How can a small helical protein grip a surface that is greasy in some places and charged in others? That is the problem posed by this anti-sigma factor from unclassified Gammaproteobacteria, whose helices present aromatic and aliphatic side chains alongside acidic ones. The binder is a 65-residue miniprotein.

Target (possibly one domain of the protein): MADKRKKIKERRGQTSKLIDHMLVERHQLLALLLQTSSIKAEKPSDTDLDLLNEFCQVLVDYIAAGHFGLYERIVKKKERRKSVAGTAVQVYPEIDETTQIALSFNEKYDPDNAATDLSQLHEDLSGLGVALTTRIEMEDQLIQQLFDASASVRA

Starting binder: RRRGRRSRRRRRRLRRRILKMMLEIAQYFYEDALEGFKSGDASSEEVEQALALLQSAMEAYAKAQ

The two are predicted to dock like this:
């Protein structure tokens, strides 16, 4: 089912390419999340700090890819399908909230902001993990609408 | 080494771009909700939700300046 729907959506050209890019970054982000969760916050090594920095970079890249891949058409009034626009309105409050959580994490653990204080890192990673799970569910609902070949009369 | 510094600058620029896009999306949804409310196609609750998201996006963008 999912593979068939993805194949159909890939015939939509540029939007499909942007979503594929976002999904690649999502995979990378989740792998880095697991690695970052193993950092020993009390005595982080230089390698641990490099890992956290890489995680923060991929995090913001993923958030940006989602916004440009999922919402650019709507903001630029290029999306004509009412089911897609309706779903976008429905999921946006949680997309917005999880974006705020991700950007706050990114700012807090920015090396320029004394990032060596990691006392709250694991608590913050746990909250971010919950936020990312919610965001993925919302993104997938919107992606399904974007790729549903039979949803509406080709609106 | 230089890559780390350039990566941090790129990240900060990208965060500002994300916040600007969020503001544009919130403005779009608020205007759409207002038009729907005036035509009877949207509820006052939908307008209130859209306004709250717009206010939050404006605050976040202002803080990133």
């Amino acid at each position: 089912m999912a593979d068939k729907r993805k194949k159909i959506k890939e015939r939509r050209g540029q939007t499909s390419k942007l979503i594929d890019h976002m999904l690649v970054e999502r995979h990378q982000l989740l792998a880095l999340l697991l690695q970052t969760s193993s950092i020993k916050a009390e005595k982080p090594s230089d390698t641990d700090l490099d890992l956290l920095n890489e995680f923060c970079q991929v995090l913001v890249d993923y958030i940006a890819a989602g916004h440009f891949g999922l919402y650019e058409r709507i903001v630029k009034k290029k999306e004509r399908r009412k089911s897609v626009a309706g779903t976008a309105v429905q999921v946006y409050p949680e997309i917005d909230e999880t974006t705020q959580i991700a950007l706050s994490f990114n700012e807090k653990y920015d090396p320029d902001n004394a990032a060596t204080d990691l006392s709250q890192l694991h608590e913050d990673l746990s909250g971010l993990g919950v936020a990312l799970t919610t965001r993925i569910e919302m993104e997938d609902q919107l992606i399904q609408q974007l790729f549903d070949a039979s949803a509406s009369v080709r609106a | 080494r230089r890559r780390g510094r350039r990566s941090r600058r790129r990240r900060r620029r990208l965060r500002r771009r994300i916040l600007k896009m969020m503001l544009e999306i919130a403005q779009y949804f608020y205007e759409d909700a207002l038009e729907g409310f005036k035509s009877g196609d949207a509820s006052s609750e939908e307008v209130e939700q859209a306004l709250a998201l717009l206010q939050s996006a404006m605050e976040a963008y202002a803080k990133a300046q």

All structures and outcomes here are computed, so each verdict is a prediction and none is a measurement. Each design modifies the incumbent, the best binder so far, and is compared with it. Substitutions are always in the binder, whose first helix makes most of the starting contacts.

Problem: Rate R15Y+R17V+M22F as a modification. In the first helix, R15 pairs with target D110, R17 rests on target F68, and M22 lies against target H67, D96, T99 and Q100.

Solution: Very harmful, by prediction. No reliable bound structure emerges. Losing a salt bridge or forcing a rigid ring into methionine's place could each be responsible.

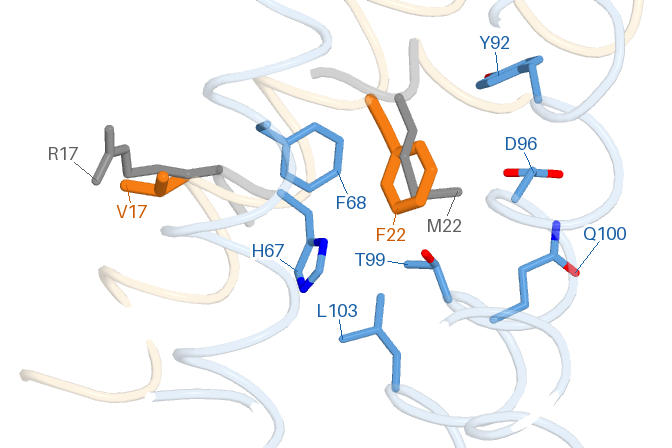
M22F and R17V near target H67, F68 and D96, with old side chains gray, new ones orange and target residues blue. In every panel, a dashed line is a polar contact in that particular model; a bond that most other predictions lack is treated as absent in the text.

Problem: Is R8E+Y28V+Q49H favourable? R8 pairs with target D112, Y28 touches target I74 and K77, and Q49, in the second helix, grazes target P93.

Solution: Predicted neutral, so the incumbent stays. E8 puts like charge near target D110 and D112, V28 meets target V75, and H49 still grazes the proline. Either the repulsion is mild or something offsets it.

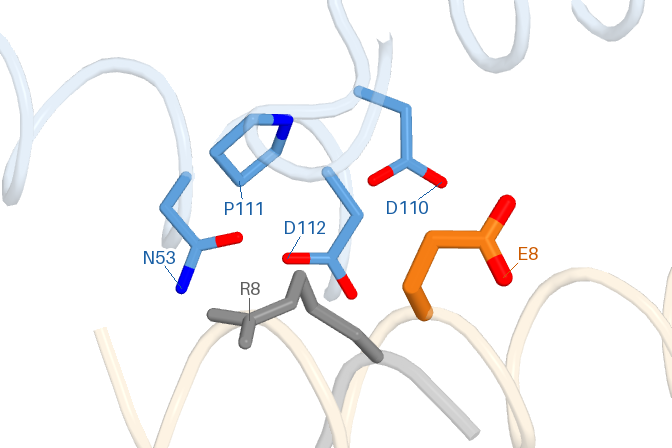
R8E beside target D110, P111 and D112.

Problem: Assess whether R17I, replacing the arginine on target F68, damages binding.

Solution: It doesn't; predicted binding is stable, and the incumbent stays. I17 makes no lasting contact, suggesting that the arginine contributes little.

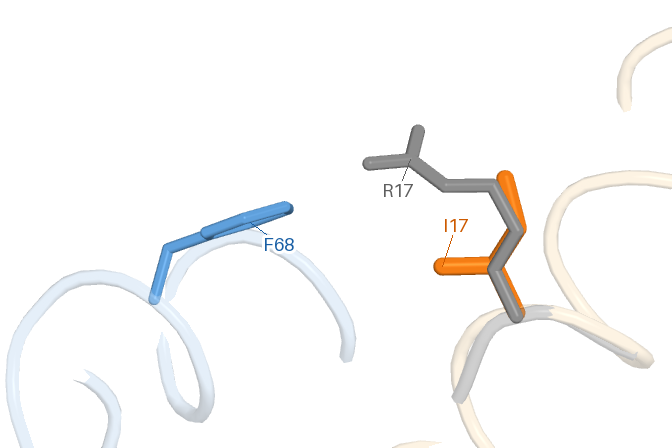
R17I beside target F68.

Problem: Would L53F make a stronger or weaker binder? This second-helix leucine sits against target P93 and D96.

Solution: Weaker, in the prediction. F53 adds target Y92, but binder R12 loses its salt bridge to target D112, and M21 and M22 each lose a contact. The ring may nudge the binder out of position.

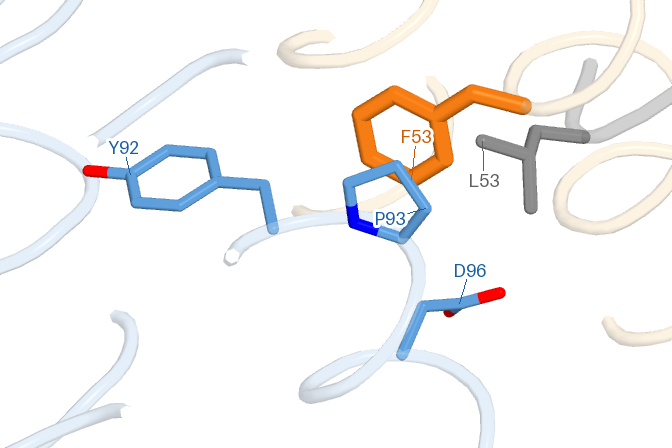
L53F beside target Y92, P93 and D96.

Problem: Rate F29Y. The first-helix phenylalanine nestles among target Y71, A88, V89 and Y92.

Solution: Beneficial, by prediction, and this becomes the incumbent. Y29 keeps only target V89 and Y92, so the contacts don't explain the gain. Perhaps a hydroxyl suits a partly exposed edge.

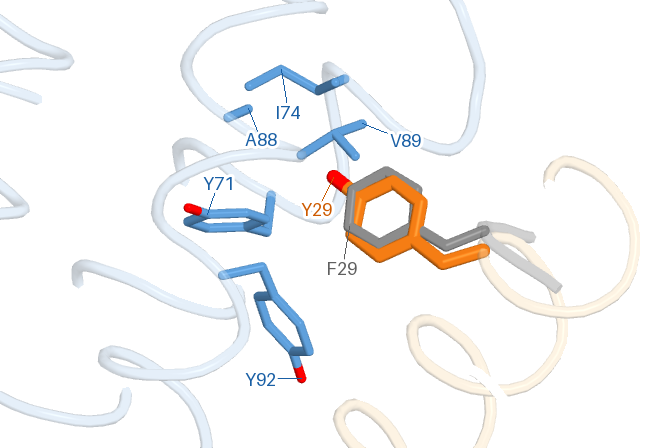
F29Y among target Y71, A88, V89 and Y92.

Problem: Could you say whether R17K+L19F+L53P is favourable? The old residues touch target F68, L103, and P93 with D96, respectively.

Solution: No, it is predicted to be strongly unfavourable. F19 retains target L103, while K17 and P53 only brush their partners. Proline is the natural suspect, since it cannot donate the backbone hydrogen bond a helix needs.

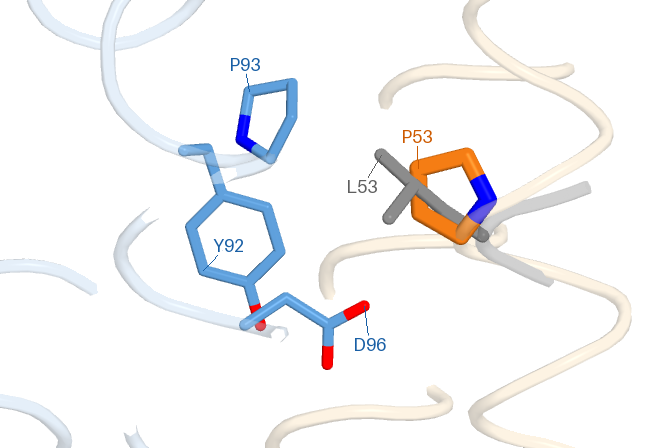
L53P beside target Y92, P93 and D96.

Problem: Assess whether R11Q+R17I+A60R damages binding. R11 pairs with target D110, hydrogen-bonds to the target's N53 backbone and touches its C56, Q57, V60 and N106. R17 meets target F68, and second-helix A60 skims target Q100.

Solution: It doesn't; computed binding holds level, and the incumbent stays. Q11 gives up the salt bridge but hydrogen-bonds to target N106, I17 loses contact, and R60 bonds to target D96 and Q100. Gains and losses may cancel.

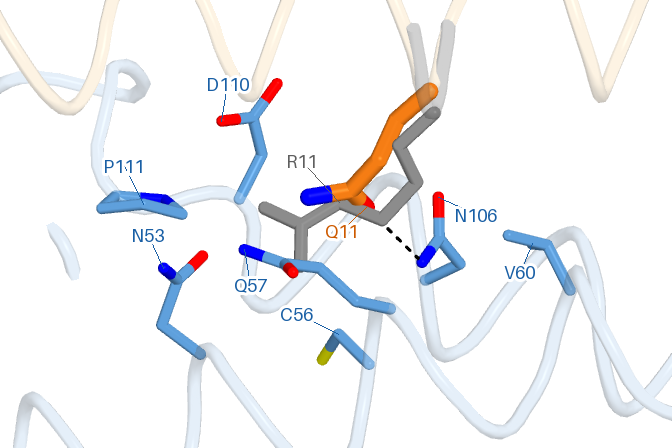
R11Q among target N53, Q57, N106 and D110.

Problem: Would R17Y, again replacing the arginine on target F68, give a stronger or weaker binder?

Solution: Far weaker, as modelled. Y17 merely grazes target A64, F68 and E72, while binder R8 and R11 lose contacts. Since isoleucine is tolerated, the bulky ring may disturb how the helix sits.

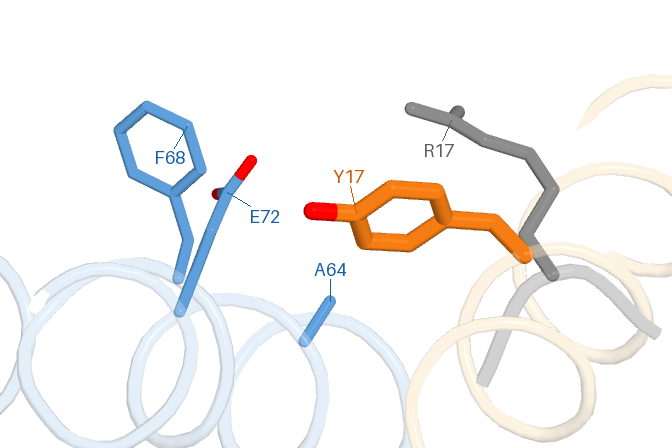
R17Y near target A64, F68 and E72.

Problem: Rate R2P+R11Q+A26N. R2, in the opening loop, and A26, in the first helix, have no stable partners; R11 reaches target N53, D110 and their surroundings.

Solution: Beneficial, by prediction, and all three enter the incumbent. P2 stays free, Q11 again hydrogen-bonds to target N106, and N26 adds a hydrogen bond to target D96. That added bond plausibly helps, though its effect is not isolated.

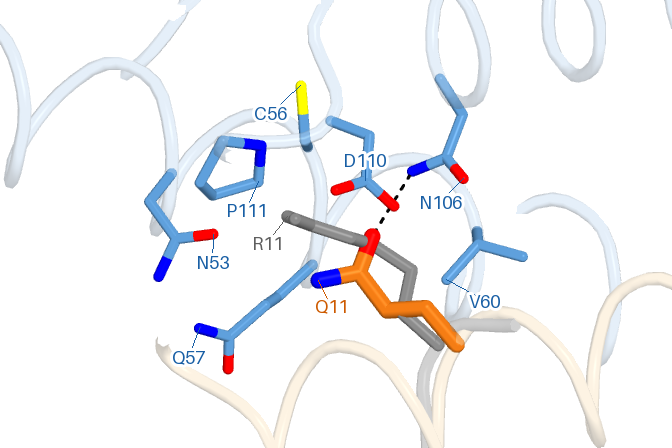
R11Q beside target Q57, V60, N106 and D110.

Problem: Is Q11T+I18N+M22H a favourable change? Q11 bonds to target N106, I18 fits against target I63, A64, H67 and L103, and M22 spans target H67, D96, T99 and Q100.

Solution: No, the prediction is strongly unfavourable, with no dependable placement of the binder. Polar groups at 18 and 22 probably spoil the hydrophobic centre of the interface, though T11 may contribute.

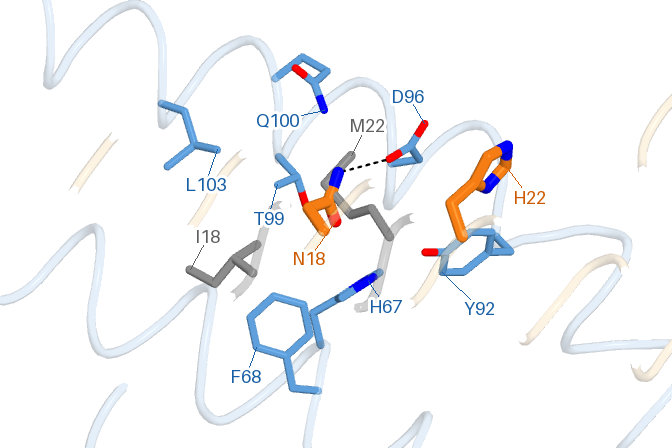
I18N and M22H near target H67, T99 and L103.

Problem: Assess whether Y28E damages binding. The tyrosine now leans on target V75.

Solution: It does; predicted binding suffers. E28 keeps that contact, and binder N26 even gains a hydrogen bond to target Y92. A carboxylate probably sheds water at a cost that a neighbouring valine cannot repay.

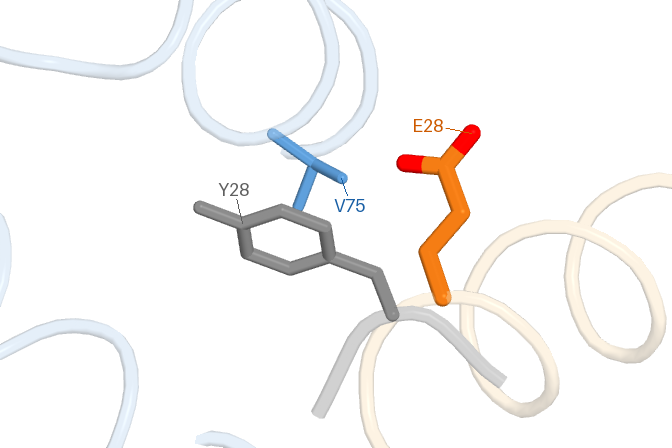
Y28E beside target V75.

Problem: Would R6A+A50K+A60R make a stronger or weaker binder? R6, in the first helix, and both second-helix alanines lack persistent contacts.

Solution: Stronger, as modelled, and the incumbent takes all three. A6 stays free, K50 brushes target V89 and P93, and R60 pairs with target D96 and hydrogen-bonds to Q100. Binder R1 also gains salt bridges to target E25 and D61. Charge matching probably helps, although A60R brought no net gain in its earlier combination.

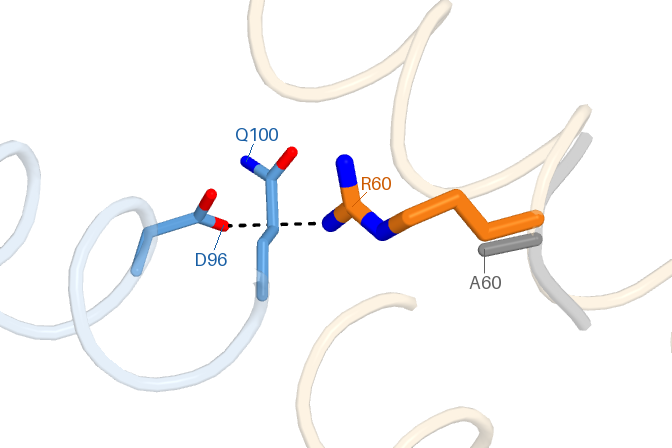
A60R beside target D96 and Q100.

Problem: Rate R1Y+Y29W+R60N. R1 pairs with target E25 and D61, Y29 touches target Y71, V75, V89 and Y92, and R60 bonds to target D96 and Q100.

Solution: Very harmful, by prediction. Y1 lies on target E54, Q57 and V58, W29 trades target Y71 for A88, and N60 keeps only the bond to target Q100. Losing both arginines' salt bridges is a likely cause.

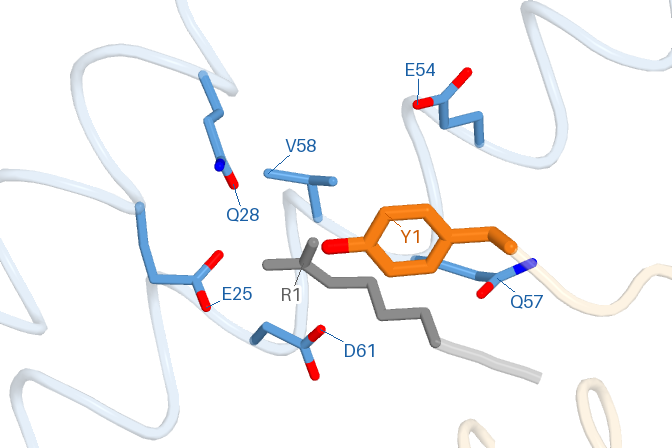
R1Y near target E25, Q57 and D61, with the old binder laid onto the new pose.

Problem: Could you say whether M21L+I25W+Y28M is favourable? In the first helix, M21 covers target H67, F68 and E72, I25 meets target Y71, V75 and Y92, and Y28 touches target V75.

Solution: No, it is predicted to be unfavourable. L21, W25 and M28 add target V75, I95 and I74, respectively, but binder N26 loses its bond to target D96 and Y29 leaves target Y71. Tryptophan's bulk may displace its neighbours.

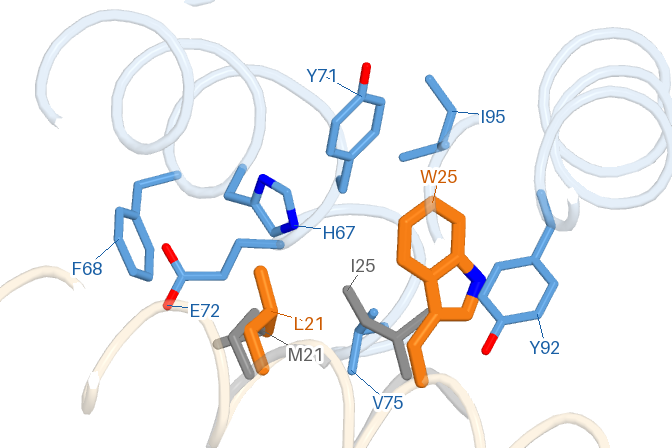
M21L and I25W near target H67, Y71, V75 and Y92.

Problem: Assess whether R17L, which removes the arginine touching target F68, damages binding.

Solution: It doesn't; predicted binding is stable, and the incumbent stays. Like isoleucine, L17 finds no regular partner, again suggesting that this contact is dispensable.

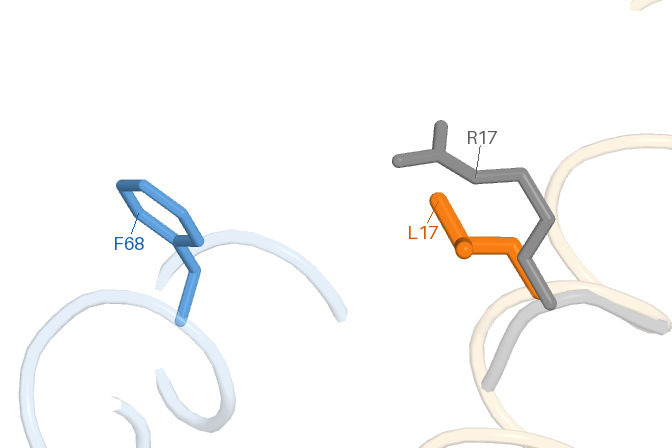
R17L beside target F68.

Problem: Would P2E+L19G+R60Q give a stronger or weaker binder? P2 skims target Q57, L19 rests on target L103, and R60 bonds to target D96 and Q100.

Solution: Weaker, as computed. E2 and G19 make no lasting contact, Q60 hardly reaches target Q100, and binder R1 loses its salt bridges. Lost charge pairs and a helix loosened by glycine could both matter.

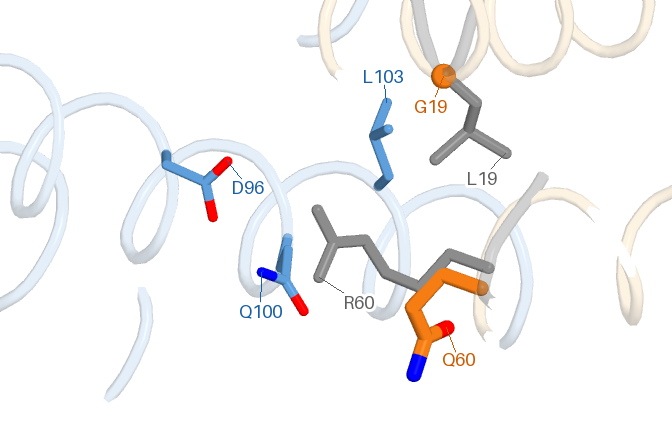
R60Q and L19G near target D96, Q100 and L103.

Problem: Rate M21Y+M22S+R60L. The methionines flank target H67, with M21 also on target F68 and E72 and M22 on target D96 and T99. R60 bonds to target D96 and Q100.

Solution: Very harmful, by prediction. Y21 keeps target H67 and F68, S22 only hydrogen-bonds to target D96, and L60 just touches target Q100. Lost central packing and the missing salt bridge probably outweigh serine's bond.

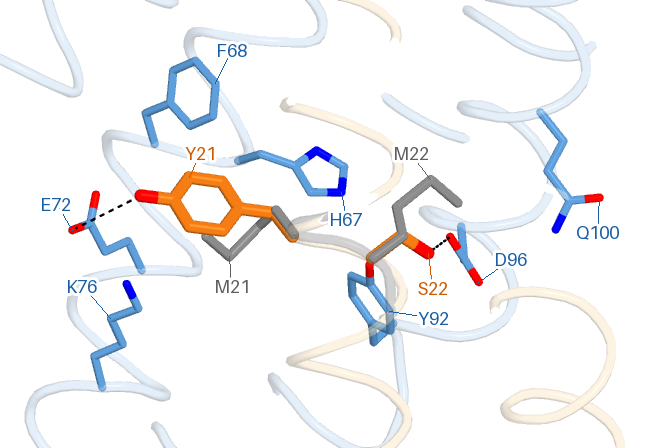
M21Y and M22S near target H67, F68 and D96.

Problem: Is R1L+N26F+Y28I favourable? R1 pairs with target E25 and D61, N26 hydrogen-bonds to target D96, and Y28 touches target V75.

Solution: No, it is predicted to be strongly unfavourable. L1 loses contact, F26 lies on target Y92 and D96, and I28 meets target V75 and K76. Binder R15 also loses its salt bridge to target D110. The added packing apparently cannot replace the polar bonds.

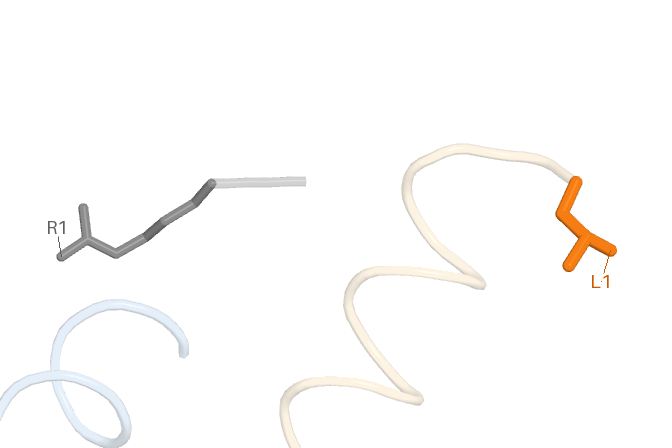
R1L, with the old binder laid onto the new pose and no target residue close enough to draw.

The overall best design carries R2P+R6A+R11Q+A26N+F29Y+A50K+A60R. It is predicted to bind far better than the starting binder, with a confidently modelled interface.

Final binder: RPRGRASRRRQRRLRRRILKMMLEINQYYYEDALEGFKSGDASSEEVEQKLALLQSAMERYAKAQ

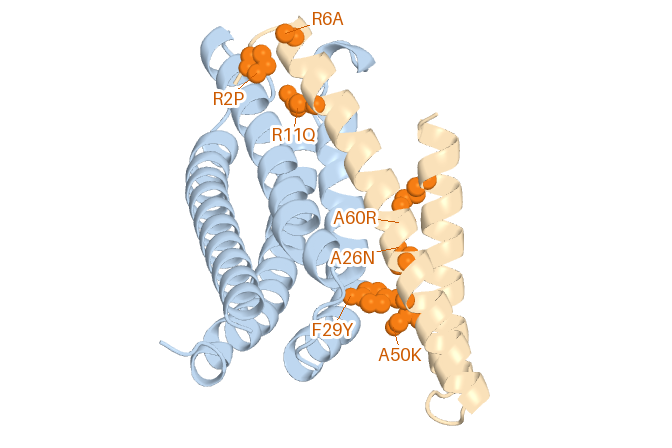
The final complex, target pale blue and binder pale orange, with side chains that differ from the start as orange spheres.

So what does this target want? The predictions favor a nonpolar stripe along the binder's first helix: L14, I18, L19, M21, M22 and I25, covering target V60, A64, H67, F68, Y71 and L103. Tyrosine is preferred to phenylalanine at binder position 29, and leucine to phenylalanine at 53.

Around that stripe, they favor partners for the target's acids: binder R1 and R10 near target E25 and D61, binder R12 and R15 near target D110 and D112, and binder N26 and R60 at target D96. Glutamine serves at 11. Most of these preferences rest on modelled contacts or combined substitutions, so individual contributions remain uncertain.

Binder position 17 accepts arginine, isoleucine or leucine, but the predictions argue against tyrosine there and against glutamate at 28. Less directly, they discourage polar residues at 18 and 22, tryptophan at 25, proline or glycine within the helices, and removing the arginines at 1 and 60.